The target is a Rieske 2Fe-2S domain-containing protein from Streptomyces.

Target sequence: MSDDLRWVAVLADEELLEGELLDVETDGRRVMLVRLIDGPVKAFQANCPHQGSLLADGEWDMEENILICPSHLWEFDLTNGRGINPSNCRLREYPVRLNGRHLDVALPDETGMTSR

Starting minibinder sequence: LVKAKKAFFNGEEGDNISIDVELSDGSIIEVLLPIDLSKIEELKVYAFDKNNQPIEDVSPISFDKKKMILTVDFKGQELELDLSEPVKMYLNQ

Here is the predicted structure of the unmutated complex.
């Protein structure tokens, strides 16, 4: 019960364009939103697993759907968050839903997280 | 029956190492492992199905600090999650 995820409205649906990466801060967390070309909206951790650089500042190779971190060029598959180089890392993915005209992301309960 | 597969390093989040463990049915168990192992009772787990929808029925059972193996109850099944590889990645960066 206390560890249940909860939905937080983070952005109007029309504010996230196809092919766009947006870093949003909500409920004390930074989340990266992406609308894949001809694909769904995804939500990932905003910070690179390596040393915490903002991934939304990186380069998106749209032909292969690879996100390249701007600092040390770690590469991630934007369809599922899996590390490509190196391959033993992964971006945490948050559930996303369209609720009326806004995008919701399911975040851990702010009181249930141990990281703060 | 579900089996635990590879564990992936997500990075540091606050006072925790964040780790994803892939399961054989496509589910993911996310582990927030305290960096300070004296606080191991604060360890949290979350689970998601292959469509990234939350699964509520997951809880930690025990943690072996020497082997870095976390035992969880996942939908009534005990699973052993080997966290050693992501922890090594954290320590080596």

The structures and binding effects that follow, however plausible, are computed rather than measured.

What is the effect of the binder mutation E42A on binding?

Prediction: Neutral. Neither glutamate nor alanine at this loop position makes a lasting contact with the target, so removing the charge probably costs the interface nothing. The starting design remains the reference, the best so far.

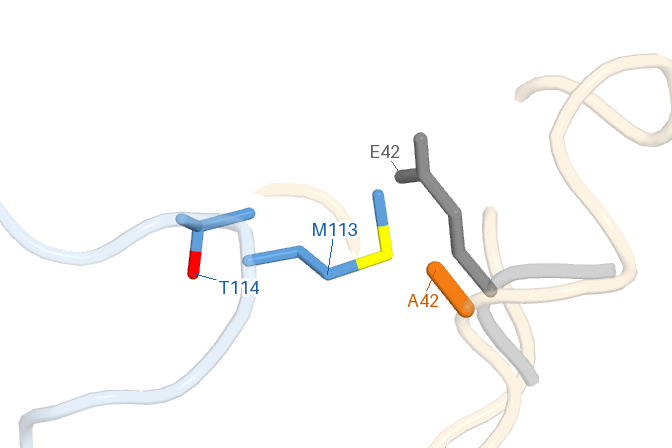
E42A near the target's Met113 and Thr114, with the old side chain gray, the new one orange and target residues blue. Each close-up shows one of several predicted models, with close polar atoms joined by dashes; the text follows the consensus of the predictions, so the two can differ.

Which tag fits the I28F+V45I mutant: better, worse or tie?

Prediction: Better. On binder strand 3, Ile28 only grazes the target's Arg90, whereas Phe28 rests against it, and aromatic rings make good partners for arginine. The binder's Asp20 also gains a salt bridge to Arg90. Position 45, on strand 4, stays out of contact, though an indirect contribution is possible. Both mutations enter the reference.

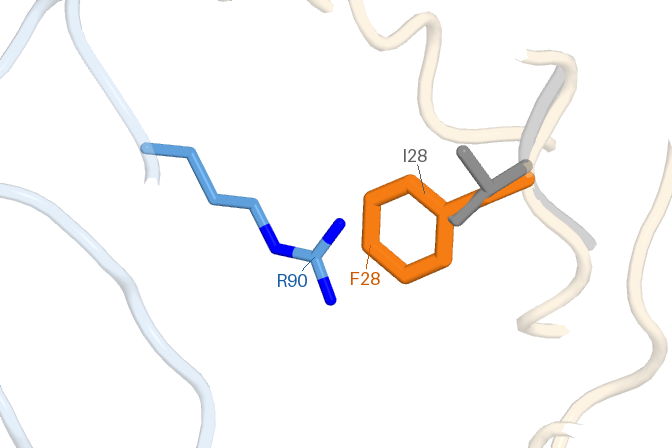
I28F with the target's Arg90.

After F8S+E13Y, does the binder hold the target more or less avidly?

Prediction: Much less avidly. Both mutations lie on strand 1. Phe8 covers the target's Arg82, Asn88, Cys89 and Arg90, while the small serine reaches only Cys89. Tyr13 trades glutamate's salt bridges to the target's Arg29 and Arg92 for contact with Met113 and Ser115. Either loss could explain the drop, and the reference stays.

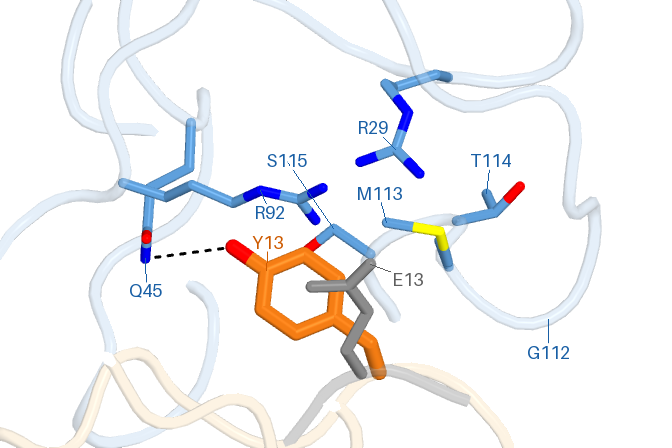
E13Y among target residues including Arg29, Arg92, Met113 and Ser115.

What does F28V+I55L do to binding?

Prediction: The effect is strongly negative. Val28 hardly reaches the target's Arg90, which suggests that the ring matters. Leu55, in a loop, gains a backbone hydrogen bond to the target's Ser2, but the binder's Tyr46 and Phe48 lose contact with the target's Leu5 and Pro95, respectively. Neither mutation is kept.

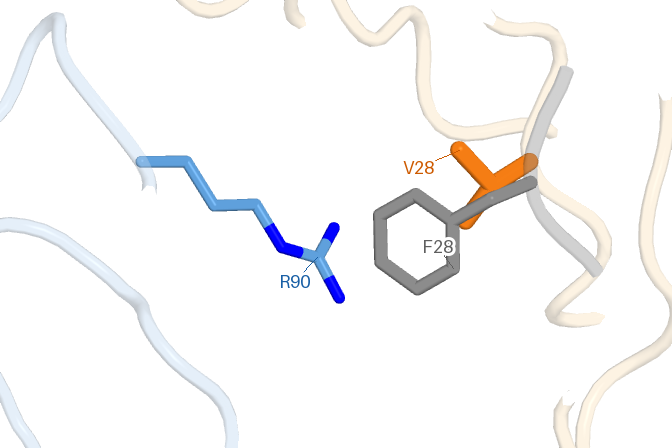
F28V with the target's Arg90.

Is F9R+F28I better, worse or a tie?

Prediction: Much worse. On strand 1, Arg9 preserves phenylalanine's contacts, including backbone pairing with the target's Asn88 and Arg90, and adds hydrogen bonds to the backbone of Pro49 and His50. Yet Ile28 only brushes Arg90, and the binder adopts a different pose. The lost ring at 28 or the added charge at 9 could be responsible. The reference is unchanged.

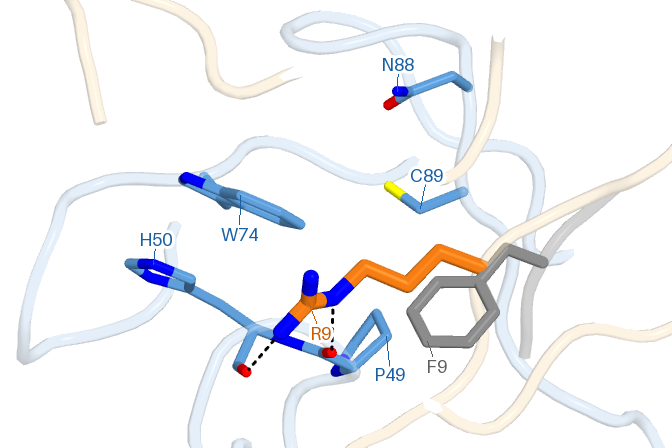
F9R with the target's Pro49, His50, Trp74, Asn88 and Cys89.

Does E12Y+F48Y make binding more or less avid?

Prediction: Far less avid. Phe48, on strand 4, sits against the target's nonpolar Leu5 and Pro95. Tyr48 leaves them as the pose shifts, perhaps because its hydroxyl suits that surface poorly. On strand 1, where Glu12 has no stable partner, Tyr12 only skims the target's Pro49 and His50. Both are set aside.

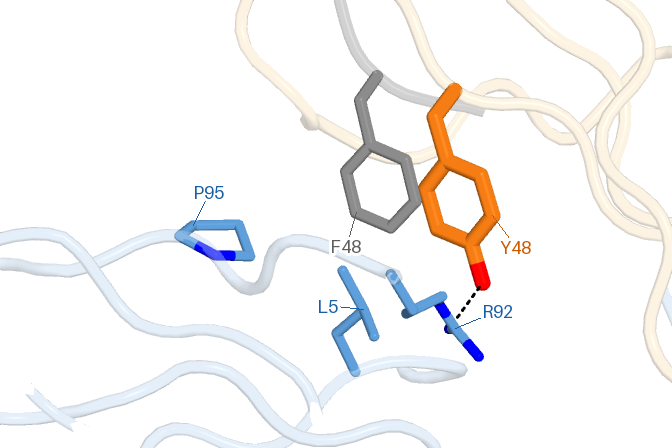
F48Y with the target's Leu5, Arg92 and Pro95.

How does K6E+F9Y affect binding?

Prediction: Positively. On strand 1, Glu6 gives up lysine's hydrogen bond to the backbone of the target's Ser87 and its close fit against Asn88. Tyr9 retains the backbone pairing and the target's Pro49 but loses Cys89. These contacts do not explain the gain, although a negative charge may suit the nearby target Arg82. The pair joins the reference.

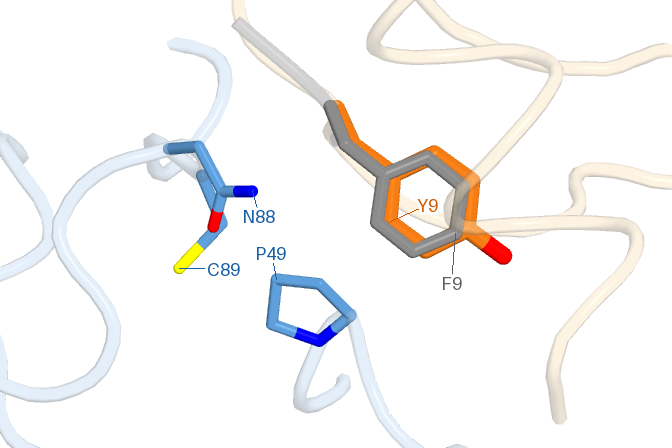
F9Y with the target's Pro49, Asn88 and Cys89.

How should G14F be tagged: better, worse or tie?

Prediction: Worse, by a wide margin. Neither residue at this loop position engages the target steadily, yet the pose shifts and the binder's Glu13 loses its salt bridges to the target's Arg29 and Arg92. Glycine may permit a backbone shape that positions its neighbor, and it stays.

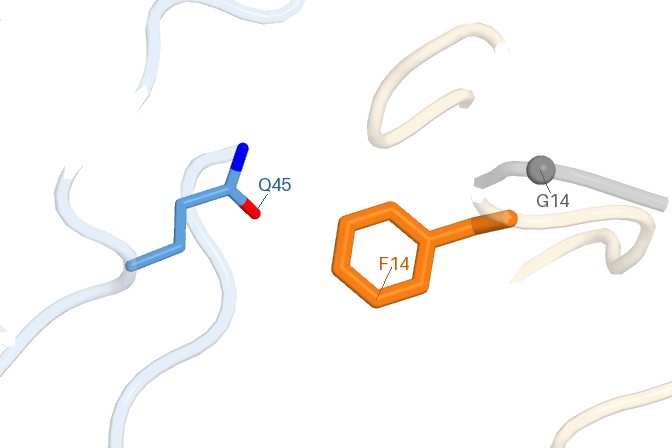
G14F near the target's Gln45, with the old binder overlaid on the new pose.

With E30K+Q93M, is the target bound more or less avidly?

Prediction: Much less avidly. On strand 3, Lys30 replaces a salt bridge to the target's Arg92 with a like charge beside it. The pose shifts, and the binder's Asn10 and Glu13 also lose Arg92. Met93, in a loop, settles against the target's His50 and Trp74, where glutamine only grazes His50. Repulsion is a likely cause, though not isolated, and the reference holds.

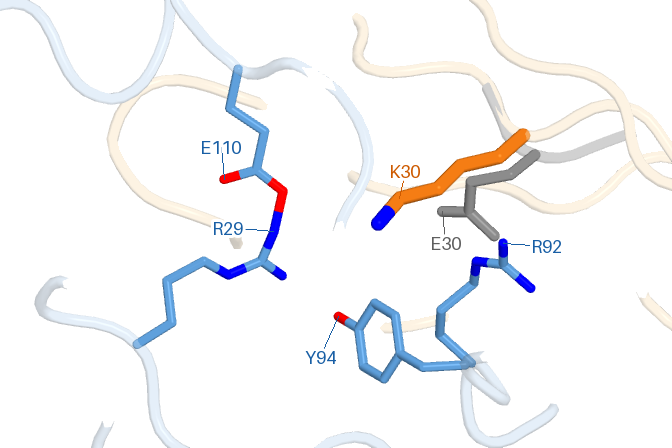
E30K with the target's Arg29, Arg92, Tyr94 and Glu110.

What effect does K44Q+E56L have on binding?

Prediction: A strongly negative one. Lys44, on strand 4, lies against the target's Asp3, a contact that neutral glutamine gives up. In the loop, Leu56 loses the backbone hydrogen bond that Glu56 makes with the target's Ser2. Together they appear to loosen the hold on the target's N-terminus, and neither is carried forward.

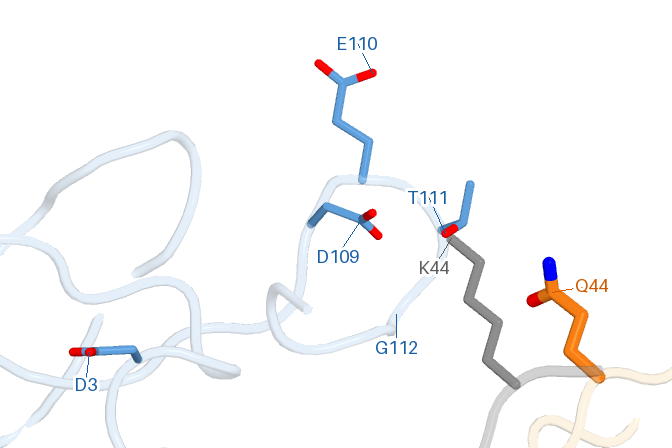
K44Q among target residues including Asp3 and Thr111.

Better, worse or tie for N10S+V58L?

Prediction: Worse. On strand 1, Ser10 retains asparagine's hydrogen bonds to the target's Gln45 and Arg90 but no longer reaches Arg92, and the binder's Glu30 loses its salt bridge there. Position 58, on strand 5, only brushes the target's Met1 and Ser2 either way, so suspicion falls on the shorter serine. The reference stays.

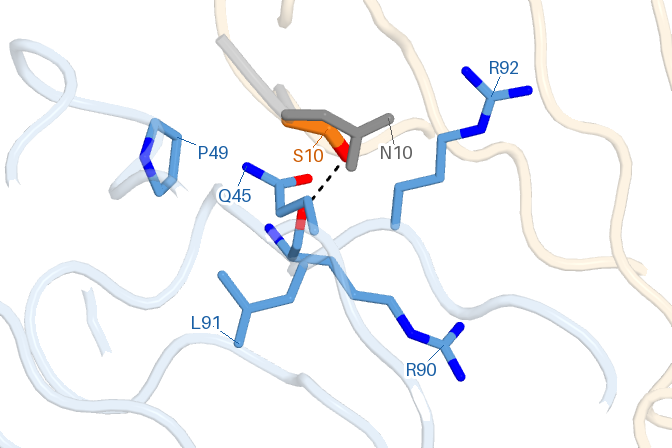
N10S among target residues including Gln45, Arg90 and Arg92.

After F8Y+N10I, is binding more or less avid?

Prediction: Far less avid. Tyr8 turns its contact with the target's Arg82 into a hydrogen bond, but nonpolar Ile10 cannot make asparagine's side-chain hydrogen bond to the Arg90 backbone. The pose shifts, separating the binder's Phe28 from the target's Arg90 and Glu13 from Arg29. The missing bond may be what unsettles it. Neither mutation is adopted.

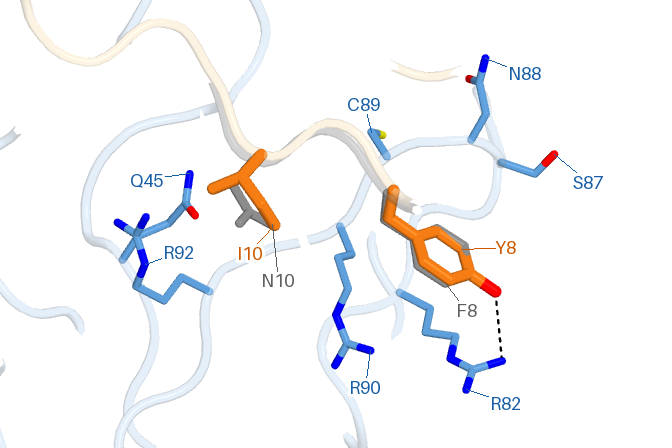
F8Y+N10I among target residues including Gln45, Arg82, Arg90 and Arg92.

What is the effect of E13D+V58L?

Prediction: Neutral. Asp13 preserves the salt bridges to the target's Arg29 and Arg92, so the shorter acid seems adequate. Leu58 now pairs its backbone with the target's Met1 and Ser2, without an evident net benefit. The reference is unchanged.

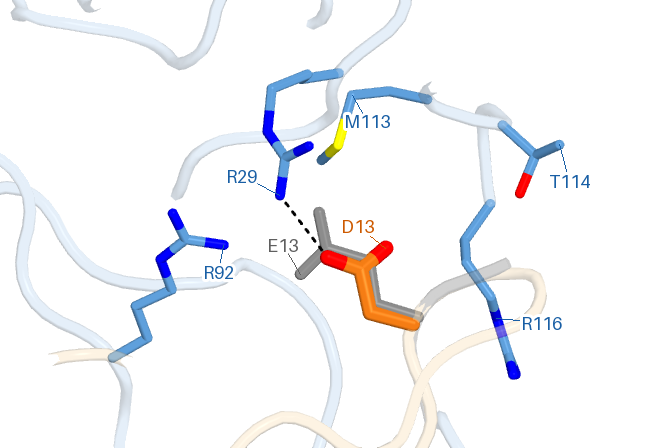
E13D among target residues including Arg29 and Arg92.

Which tag does L43F receive: better, worse or tie?

Prediction: Worse. Leu43, in a loop, has only a glancing contact with the target's Asp3, and Phe43 has no steady one. That hardly explains the decline, though the larger ring might disturb the binder's own packing. Leucine stays.

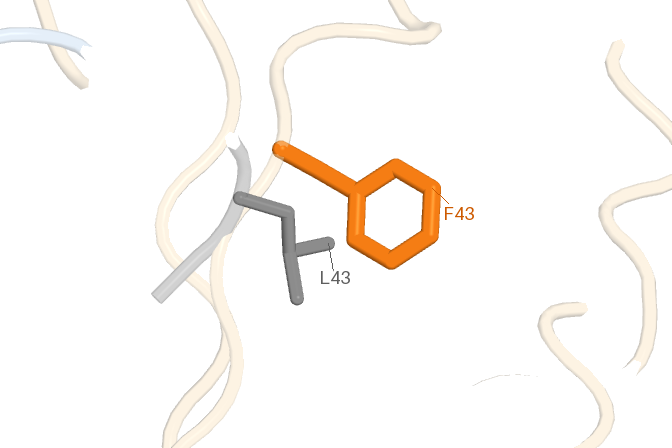
L43F, with no target residue close enough to be drawn.

Does E30W bind the target more or less avidly?

Prediction: More avidly. Trp30 gives up glutamate's salt bridge but spreads its indole across the target's Arg92, Tyr94 and Pro108. The binder's Glu13 also loses Arg92, while Asp20 forms a salt bridge to it and Phe48 moves into contact. The broad ring apparently adds buried surface while another acid satisfies the charge. This mutant becomes the reference.

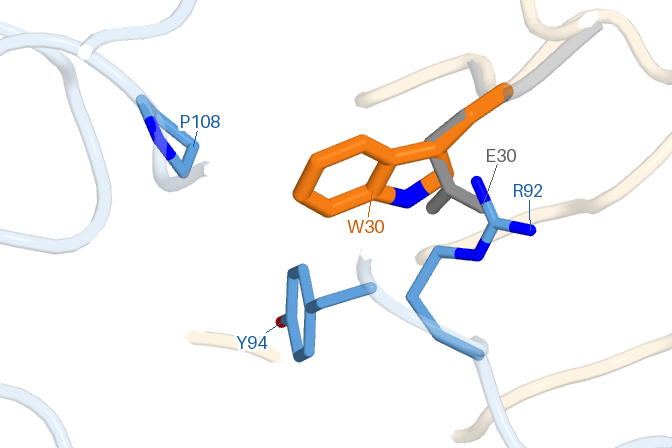
E30W with the target's Arg92, Tyr94 and Pro108.

What effect does F48Y have by itself?

Prediction: Negative. Tyr48 meets the same target residues as Phe48, namely Leu5, Arg92 and Pro95, so the contacts offer no explanation. Placing a hydroxyl in a partly nonpolar site may carry a cost, which would also fit the E12Y+F48Y result. Phenylalanine stays.

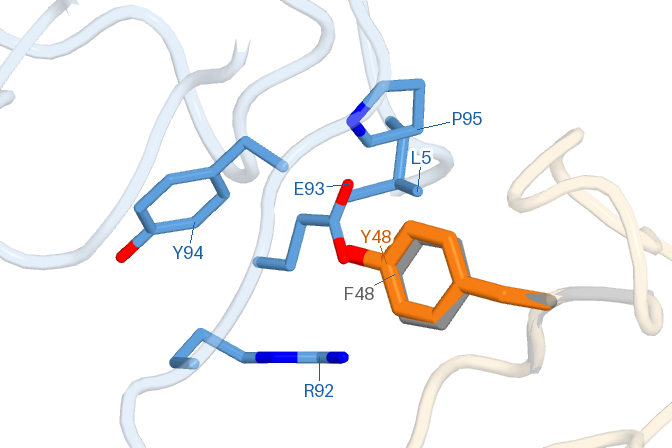
F48Y among target residues including Leu5, Arg92 and Pro95.

Is N10E better, worse or a tie?

Prediction: Worse. Glu10 gains a salt bridge to the target's Arg92 but loses the hydrogen bond to the Arg90 backbone. The binder's Phe48 also loses Arg92, and Asn52 its bond to the backbone of the target's Tyr94. Since serine keeps the Arg90 bond and its mutant still falls short, asparagine probably offers both the right donor and the right size. It is retained.

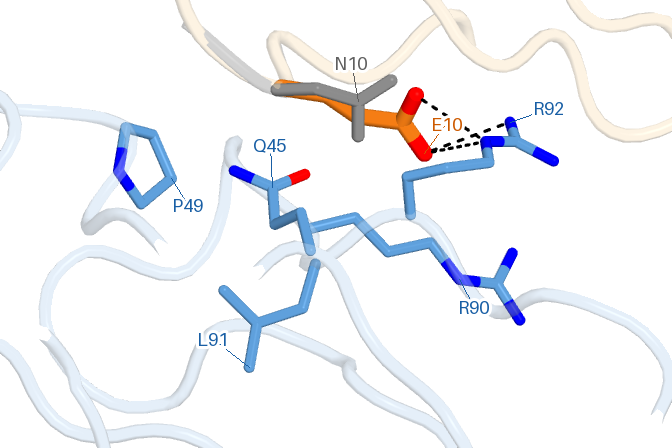
N10E among target residues including Gln45, Arg90 and Arg92.

After F28D+M89T, does the binder hold on more or less avidly?

Prediction: Much less avidly. The mutations remove the ring against the target's Arg90 and, on the binder's helix, the methionine against the target's Trp74 and Asn88. No reliable pose emerges, so the new contacts are unknown and the loss cannot be assigned to either. Both are discarded.

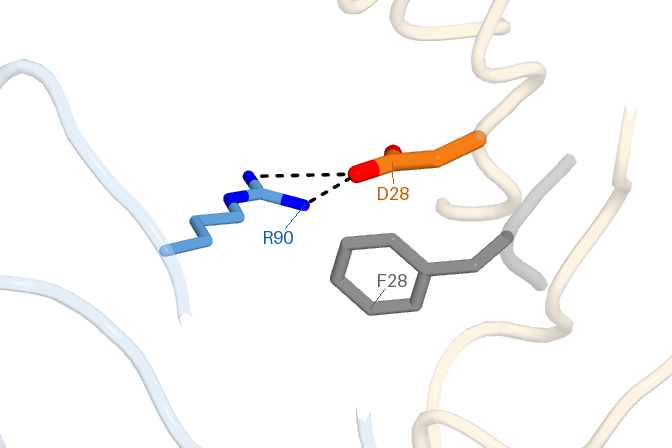
F28D with the target's Arg90.

The best design overall carries K6E+F9Y+I28F+E30W+V45I. It is predicted to bind far better than the starting design, with a confidently modelled interface.

Final sequence: LVKAKEAFYNGEEGDNISIDVELSDGSFIWVLLPIDLSKIEELKIYAFDKNNQPIEDVSPISFDKKKMILTVDFKGQELELDLSEPVKMYLNQ

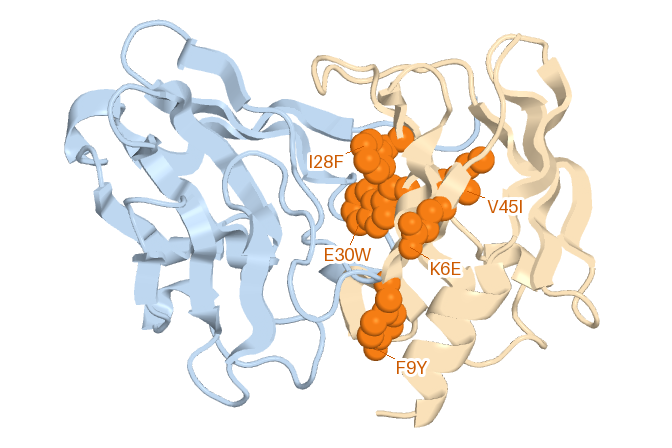
The final complex, with the target pale blue, the binder pale orange and the side chains that differ from the start as orange spheres.

So what does this target want from a binder? The predictions favor a strand that pairs with the target's backbone at Asn88 and Arg90, carrying phenylalanine at binder position 8, an aromatic at 9 and asparagine at 10. They favor rings and acids together around the target's arginines: Phe28 against Arg90, Trp30 across Arg92, Tyr94 and Pro108, Asp20 bridging to both arginines, and an acid at 13 for Arg29. At the edges, they support keeping the binder's Phe48 against the target's Leu5 and Pro95, Lys44 beside Asp3, and Met89 against Trp74.

Single mutants argue against phenylalanine at binder positions 14 and 43, tyrosine at 48 and glutamate at 10. With less certainty, because the mutations come in pairs, the predictions also discourage losing the ring at 8 or 28 and placing a positive charge at 30.